Interviewer: What surface does this 68-residue minibinder cover on its target, a RimJ/RimL family N-acetyltransferase from Actinomycetes?

Designer: One face of a helix, the neighboring strands and loops, and the edge of a second helix. All structures and binding outcomes here are computed, not measured.

Interviewer: The target sequence is: MEGKHVRLEPLSLDHAQELFEVTRDPDIWTWLLSSQPSTVDDMRAWVSEAIGSREAFAQIEVATGRVVGTTSFYEVVPEHRRLVIGYTIVGSAWHGTAINPEAKLLLLSEAFDVRGALRVGWYTDAANARSQRAIEKLGASKDGVLRANVTRPDGTQRDTVVYSMVPSEWPAARERLTSRVSRDPSR

The starting binder, our first reference, is: MTEEEREFYEFLYERTQSSFRKEVFREVLETGKPIEEVLKGKDPVMVKYLRLQLGNIYEAFLFWRARR

Computed backbone of the complex, before any changes:
């Protein structure tokens, strides 16, 4: 999957070094259900688990060929035509750029237009206001909150907000994402 | 199938968050058939994506095995 600013390719162990380097800001890891890797070898282990458990992608900046993040499809249930987007990490240097909106455009196009998804889901921590705003900005609907449904890496319990998008909402979301990618969001 | 092949598909079966992949790997483990035979007649979109990733998945398995 390739756009103007970002390319999504299958995640591999070869991506681990660059992914480690661009994800050194601990705030990237605050809301993830795994601890920040301390070494490149720990990042390889993280990548290995991702590849084994889900449809993980590397996010490649087209202009440089540099790994700038990762994202995934998971809870992929084709018999009910649904999947979840998540495990999204974007290096801090690319926050506020076209990278994340275009990655969403590519993933949602794949889900709705290629796979014929009837539902795309997101889960996010109820304490993570930034992620909630980002998902709502896509036009996703809030389905509810799963109370205390997972334990965070620090041992505290998280409430999880459940979002979804259905096919009737996708054309408007595609237009919004296309417009965002066409603007210069880095300023 | 070889002992390494069995370990590989067990690794995947236990981890996958895809109902499609879980069914495929379960069938390989239960029947001993080559994965290409098991994939025959299944959803071609899902087959395509699994094939694109099998090499990376195998490398991830080898890394995991070396560390356990």
């Amino acid at each position: 999957m390739e756009g103007k600013h970002v390319r999504l390719e299958p995640l591999s162990l070869d991506h681990a070094q660059e992914l480690f380097e661009v994800t050194r800001d601990p705030d990237i890891w605050t809301w993830l259900l795994s601890s920040q890797p301390s070494t490149v070898d720990d990042m390889r282990a993280w990548v290995s688990e991702a590849i084994g458990s889900r449809e993980a992608f590397a996010q490649i900046e087209v202009a440089t060929g540099r790994v700038v993040g990762t994202t995934s499809f998971y809870e992929v249930v084709p018999e009910h035509r649904r999947l979840v987007i998540g495990y999204t990490i974007v290096g801090s240097a690319w926050h506020g750029t076209a990278i994340n909106p275009e990655a969403k455009l590519l993933l949602l196009s794949e889900a709705f237009d290629v796979r014929g998804a009837l539902r795309v889901g997101w889960y996010t921590d109820a304490a993570n206001a930034r992620s909630q705003r980002a998902i709502e900005k896509l036009g996703a609907s809030k389905d509810g909150v799963l109370r205390a449904n997972v334990t965070r890496p620090d041992g505290t319990q998280r409430d999880t907000v459940v979002y979804s998008m259905v096919p009737s909402e996708w054309p408007a979301a595609r237009e919004r994402l296309t417009s965002r990618v066409s603007r210069d969001p880095s300023r | 199938m070889t002992e390494e092949e069995r370990e590989f598909y067990e690794f995947l079966y236990e981890r996958t968050q895809s109902s499609f992949r879980k069914e495929v790997f379960r069938e390989v483990l239960e029947t001993g058939k080559p994965i290409e035979e098991v994939l025959k007649g299944k959803d071609p979109v899902m087959v395509k994506y699994l094939r694109l990733q099998l090499g990376n998945i195998y490398e991830a398995f080898l890394f995991w095995r070396a560390r356990r």

Each mutant is built on the reference, meaning the best design so far. Take I57L, where the binder's Ile57 rests against target Ile51. Is predicted binding enhanced?

Designer: No, it is essentially unaltered, so the reference stays. Leucine still meets Ile51, though binder Phe11 and Arg15 lose contact with target Gly52 and Ser53. The two branched, hydrophobic side chains seem to serve about equally.

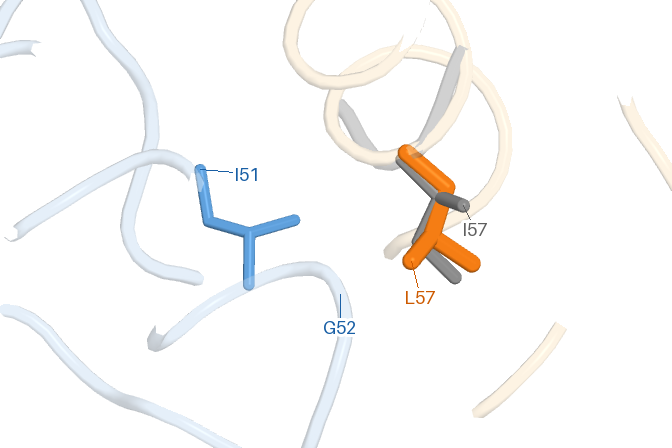
I57L beside target Ile51 and Gly52, with the old side chain gray, the new one orange and target residues blue. Here and below, any dashes link polar atoms that lie close in one sampled model; the text follows the consensus of the predictions, so the two can differ.

Interviewer: In S18N/Y58W, binder Ser18 only grazes target Val76, and Tyr58 has no lasting target contact. Would this mutant be preferred over the reference?

Designer: Yes, it is predicted to bind better and becomes the reference. Asn18 packs against Val76, and hydrogen-bonds to target Glu55, while Trp58 stays off the target. The amide's longer reach is a plausible cause, but the two mutations aren't separated.

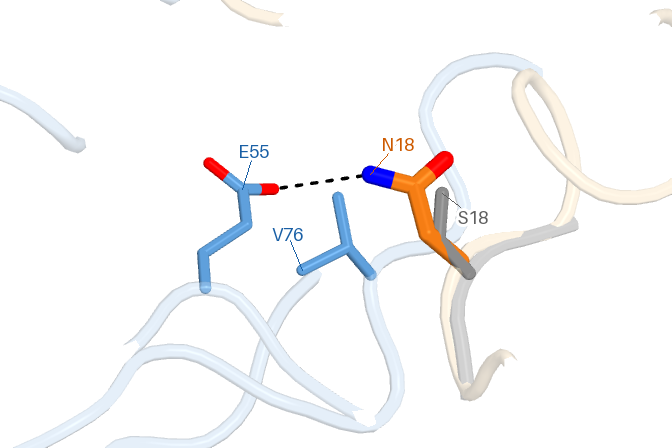
S18N with target Glu55 and Val76.

Interviewer: Consider R15W/R21L/Y49F/N56S. Binder Arg15 forms a salt bridge with target Glu49 and touches Ser53, Arg21 lies against Glu55, Tyr49 skims Glu55 and Arg115, and Asn56 hydrogen-bonds to the Leu11 backbone and touches Ser12. Does this affect binding?

Designer: It seems to: predicted binding weakens greatly. Phe49 settles against target Pro10, Glu55 and Phe57, but Trp15 keeps its neighbors without the salt bridge, Leu21 loses its contact, and Ser56 only brushes Ser12. The lost polar links may outweigh the new packing, though no single mutation can be blamed.

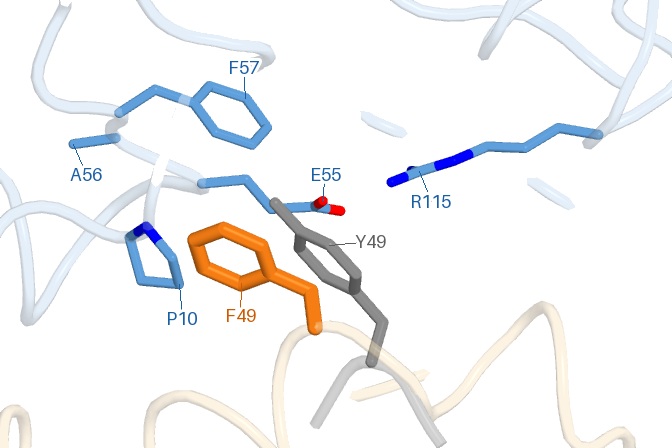
Y49F with target Pro10, Glu55, Ala56, Phe57 and Arg115.

Interviewer: Back to binder Ile57, against target Ile51. Does I57M enhance binding?

Designer: Yes, in the prediction, and it is carried forward. Met57 has the same partner, so the contacts alone don't explain the gain. Perhaps its flexible, unbranched chain fits Ile51 more comfortably than isoleucine or leucine does.

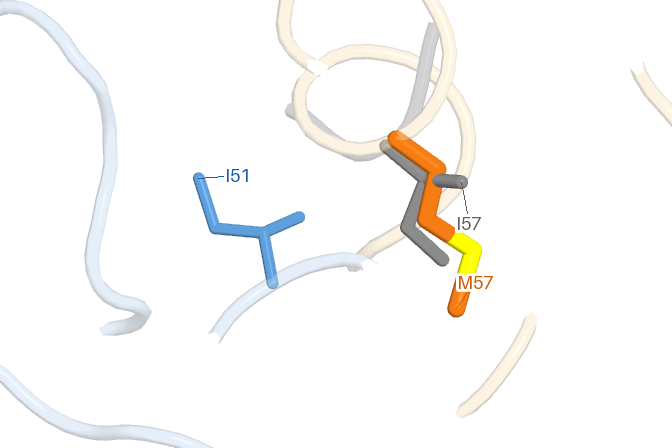
I57M with target Ile51.

Interviewer: In S19A/R21I/Y49W/F63H, binder Ser19 hydrogen-bonds to target Val76 and Glu79, Arg21 touches Glu55, Tyr49 bonds to Glu110 and touches Arg115, and Phe63 covers Leu13, Asp41, Arg44 and Ala45. Would this mutant be preferred?

Designer: No, the reference is expected to bind better. Ala19 keeps the backbone bond to Val76 but loses Glu79, Ile21 leaves Glu55, and His63 leaves Asp41. Trp49 trades its partners for target Pro10, Phe57 and a hydrogen bond to Glu55. Binder Leu12 reaches target Gly52, but Arg15 loses its salt bridge. Those scattered losses probably add up.

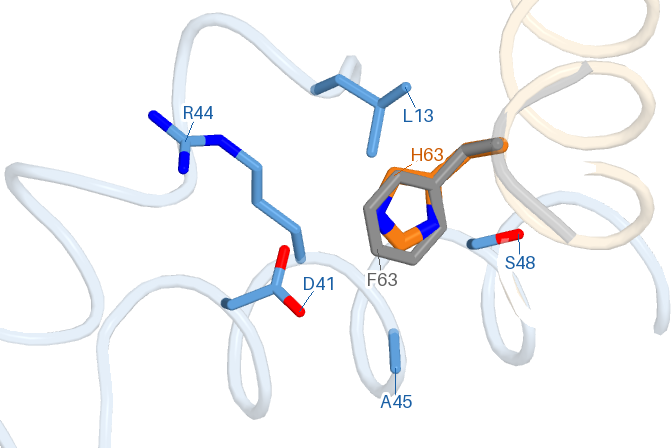
F63H with target Leu13, Asp41, Arg44, Ala45 and Ser48.

Interviewer: Binder Gln53 makes only glancing contact with target Pro10, Leu11 and Ala56. Tell me whether Q53R affects binding.

Designer: It appears to: modelled binding improves, giving a new reference. Arg53 lies along target Pro10 and Glu55 and hydrogen-bonds to the Ala56 backbone. Its length likely lets it reach that strand, and its positive charge may suit the acidic neighbor.

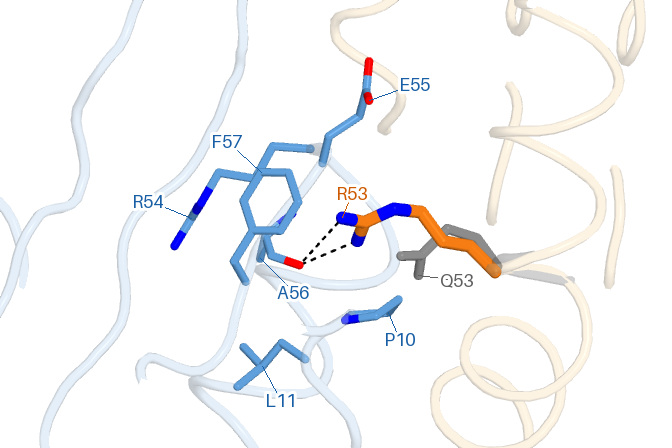
Q53R with target Pro10, Leu11, Arg54, Glu55, Ala56 and Phe57.

Interviewer: Binder Ala60 nestles against target Ser48 and Ile51, with its backbone hydrogen-bonded to Ser48. Is binding enhanced by A60N?

Designer: No, it is predicted to be sharply diminished, and the mutant can't be placed reliably on the target. The two helices come close here, so there is probably room for a methyl group but not for a larger, polar amide.

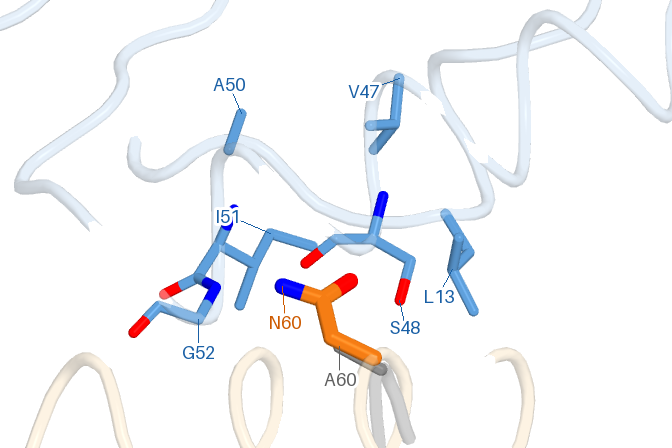
A60N overlaid on the reference pose, with target Leu13, Val47, Ser48, Ala50, Ile51 and Gly52.

Interviewer: Binder Tyr49 hydrogen-bonds to target Glu110 and leans on Arg115. Would Y49I be preferred?

Designer: No, neither is predicted to bind better, so tyrosine stays. Ile49 only skirts target Glu55, Glu110 and Arg115, and binder Arg21 slips off Glu55. The hydroxyl's bond apparently adds little, perhaps because water competes for it.

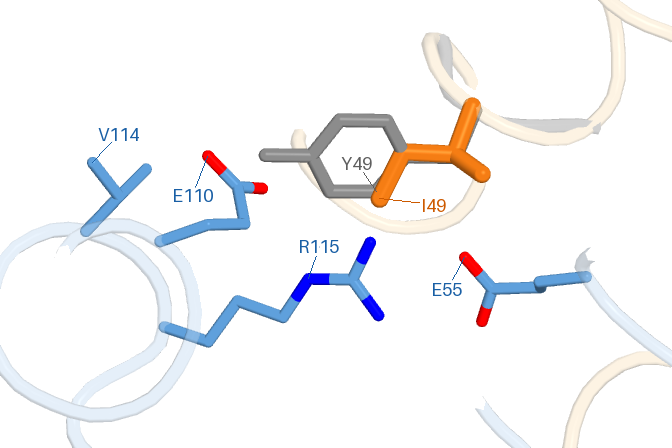
Y49I with target Glu55, Glu110, Val114 and Arg115.

Interviewer: In L12I/F20W/F63L/R67G, binder Leu12 grazes target Gly52, Phe20 rests on Pro78, and Phe63 covers Leu13 and the helix from Asp41 to Ser48. Arg67 forms salt bridges with Asp41 and Asp42. Does this set affect binding?

Designer: It seems to: predicted binding falls steeply, with no dependable arrangement of the complex. Glycine can't form those salt bridges and tends to destabilize helices, making R67G a suspect, but the other three mutations may contribute.

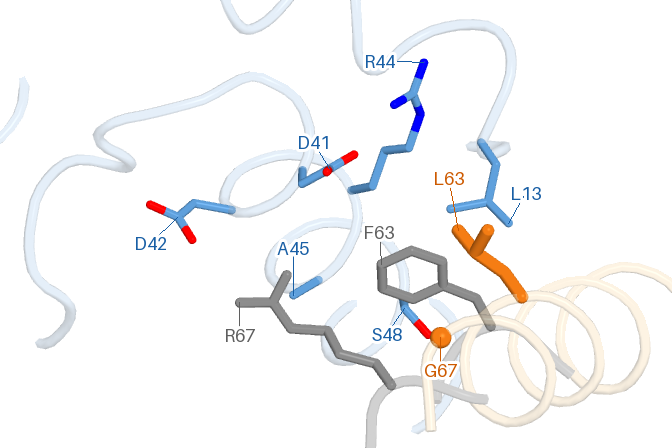
F63L and R67G with target Leu13, Asp41, Asp42, Arg44, Ala45 and Ser48.

Interviewer: Take F11V/Q17E/E59F/F63L. Binder Phe11 covers target Gly52, while Gln17 touches Tyr74 and makes backbone hydrogen bonds with Ser53, Glu75 and Val76. Glu59 brushes Leu13, and Phe63 sits as before. Is binding enhanced?

Designer: No, it is much diminished in the prediction, and the binder's position is again uncertain. Glu17 would bring negative charge near target Glu75, and two aromatic contacts would shrink. F63L also appears in the previous mutant, but never alone, so the cause is unresolved.

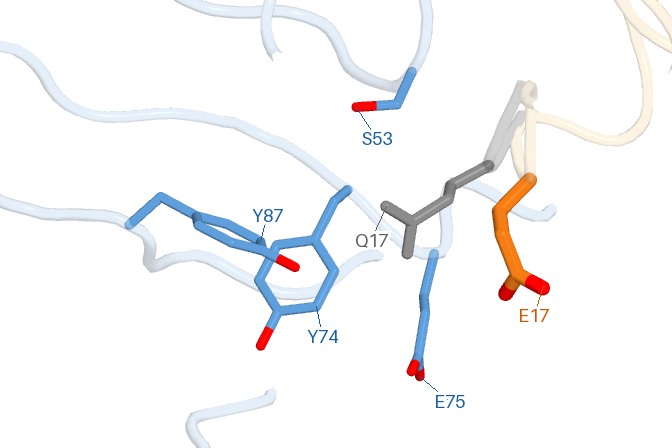
Q17E overlaid on the reference pose, with target Ser53, Tyr74, Glu75 and Tyr87.

Interviewer: Binder Met57 lies against target Ile51. Would M57F be preferred?

Designer: No, the modelled reference binds better. Phenylalanine still reaches Ile51, but binder Phe11 and Arg15 lose target Gly52, and Arg21 loses Glu55. A rigid ring may nudge the binder out of place where methionine can adapt.

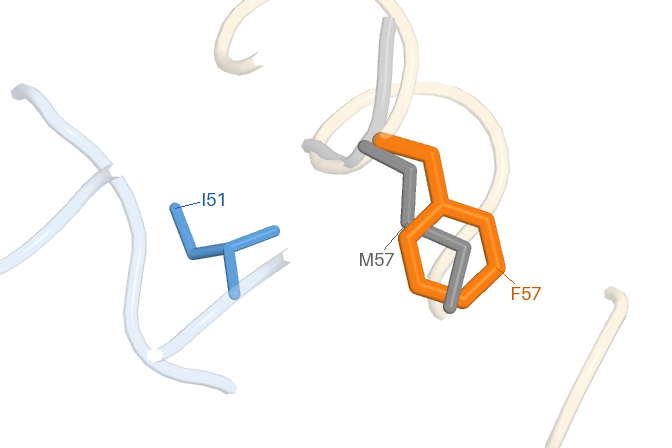
M57F with target Ile51.

Interviewer: Binder Phe63 spans target Leu13, Asp41, Arg44, Ala45 and Ser48. Tell me whether F63T affects binding.

Designer: It doesn't appear to in the prediction, and the reference stands. Thr63 keeps Leu13, Arg44 and Ser48, while binder Arg67 loses its salt bridge to Asp41. The contacts don't explain why this costs so little, but a ring seems optional here, so its loss alone is a poor explanation for the F63L mutants.

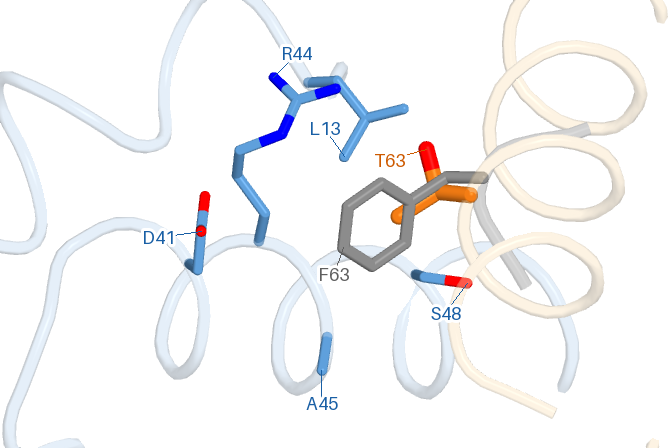
F63T with target Leu13, Asp41, Arg44, Ala45 and Ser48.

Interviewer: In F11W/R21F/L52E/F63Y, binder Phe11 covers target Gly52, Arg21 forms a salt bridge with Glu55, Leu52 has no stable target contact, and Phe63 spans that same patch. Is binding enhanced?

Designer: Yes, it is predicted to be, and all four enter the reference. Tyr63 keeps most of the packing and hydrogen-bonds to both the backbone and side chain of target Asp41. Trp11 stays on Gly52, although binder Arg15 leaves it. Phe21 lies on Glu55 without the salt bridge, and Glu52 grazes target Pro10. The added hydroxyl is an appealing explanation, but it isn't isolated.

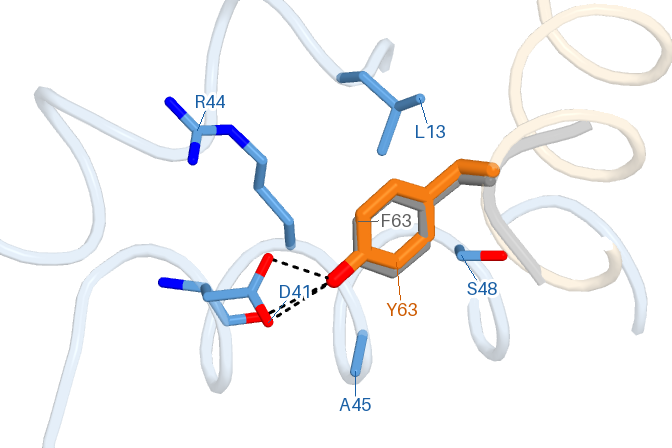
F63Y with target Leu13, Asp41, Arg44, Ala45 and Ser48.

Interviewer: Binder Leu12 hardly reaches target Gly52. Would L12V be preferred?

Designer: No, predicted binding is about equal, so leucine remains. Val12 is just as marginal, suggesting that this position contributes little directly.

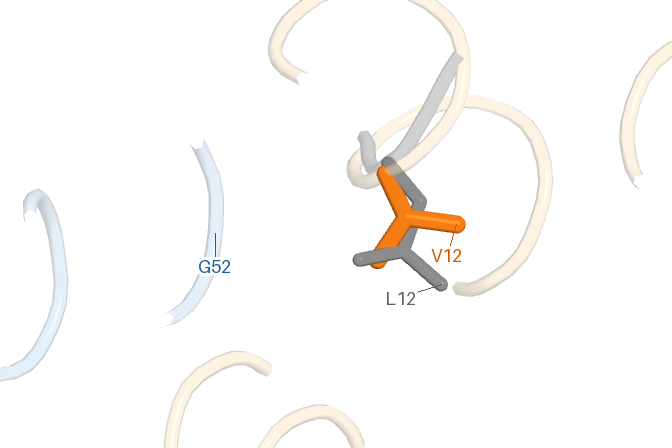
L12V with target Gly52.

Interviewer: In R15E/N18Y, binder Arg15 pairs with target Glu49 and touches Ser53, while Asn18 bonds to Glu55 and touches Val76. Does this affect binding?

Designer: It seems to: computed binding weakens severely. Glu15 touches target Gly52 and Ser53 but puts a like charge beside Glu49. Tyr18 packs against Glu55, Val76 and Pro78 without the hydrogen bond. Binder Gln17 and Ser19 gain contacts, while Phe21, Tyr49 and Arg67 lose some. Repulsion is a likely factor, and both mutants that replace Arg15 fare badly, though each carries other changes.

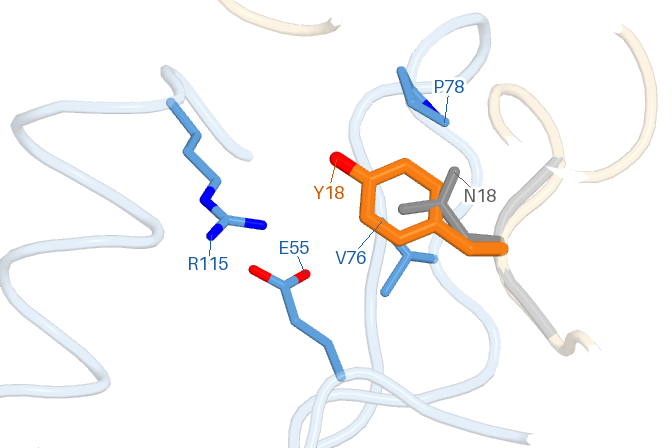
N18Y with target Glu55, Val76, Pro78 and Arg115.

Interviewer: With L12F/A60K, binder Leu12 skims target Gly52, and Ala60 sits against Ser48 and Ile51. Is binding enhanced?

Designer: No, the prediction is far poorer, with no trustworthy placement of the binder. Lysine probably crowds the same tight spot as asparagine did, although Phe12 could add to the problem.

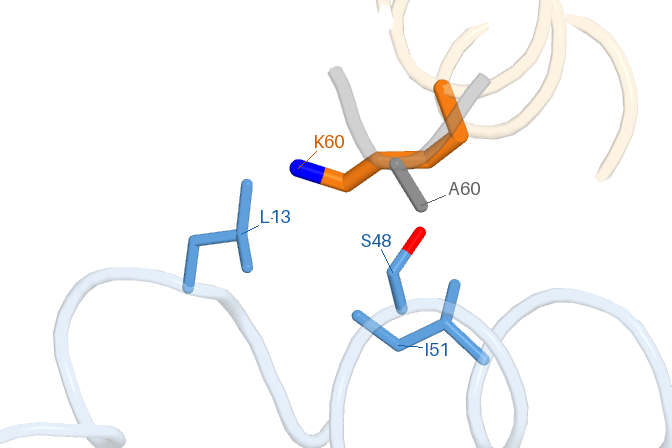
A60K with target Leu13, Ser48 and Ile51.

Interviewer: Binder Phe20 rests on target Pro78. Would F20Y be preferred?

Designer: No, neither is expected to bind better, and phenylalanine stays. Tyr20 also rests on Pro78, and binder Gln17 gains packing against target Ser53. The ring presumably does the work, since the hydroxyl finds no target partner.

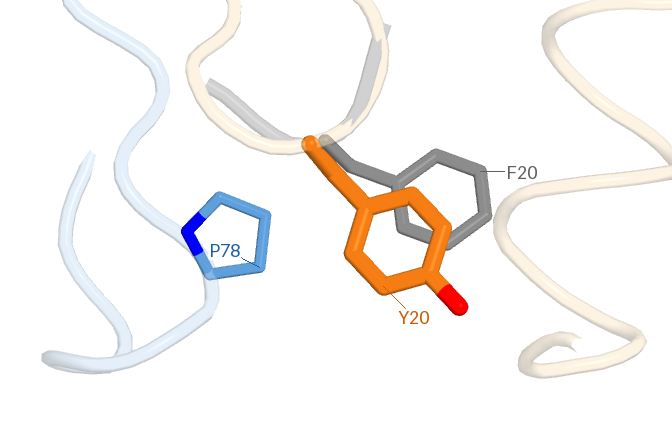
F20Y with target Pro78.

Interviewer: Which design comes out best overall?

Designer: The one carrying F11W/S18N/R21F/L52E/Q53R/I57M/Y58W/F63Y. It is predicted to bind far better than the start, with a confidently modelled interface.

Its sequence is: MTEEEREFYEWLYERTQNSFFKEVFREVLETGKPIEEVLKGKDPVMVKYLRERLGNMWEAFLYWRARR

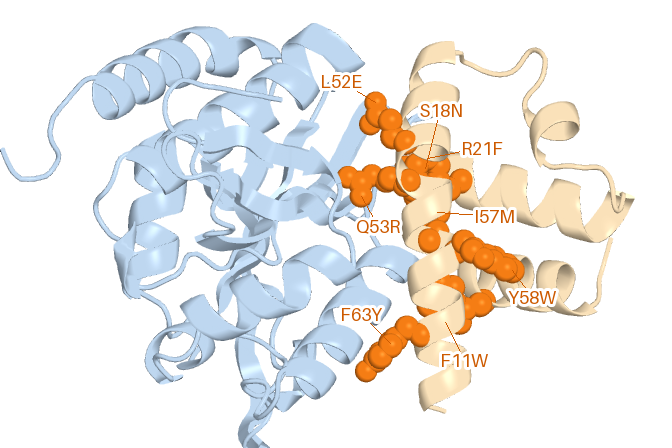
The final complex, with the target pale blue, the binder pale orange and side chains that differ from the start as orange spheres.

Interviewer: So what does this target want from a binder?

Designer: The predictions favor a close fit along the target's helix: little Ala60 against Ser48 and Ile51, and flexible Met57 beside it. They also favor long, positive Arg53 reaching the target's Ala56 backbone. Single mutations support those three choices.

Evidence elsewhere is less direct. The favored design sets binder Arg15 against target Glu49, Arg67 against Asp41 and Asp42, and Tyr63's hydroxyl against Asp41. Binder Gln17 and Ser19 hold the target's Glu75 and Val76 loop through backbone bonds, Asn18 bonds to Glu55, and Asn56 to the Leu11 backbone. Binder rings at 11, 20 and 21 cover target Gly52, Pro78 and Glu55.

The binder tolerates valine at 12, tyrosine at 20, isoleucine at 49 and threonine at 63. The predictions argue against larger side chains at 60, a rigid ring at 57 and, more tentatively, removing the arginines at 15 and 67 or placing negative charge beside the target's acidic residues.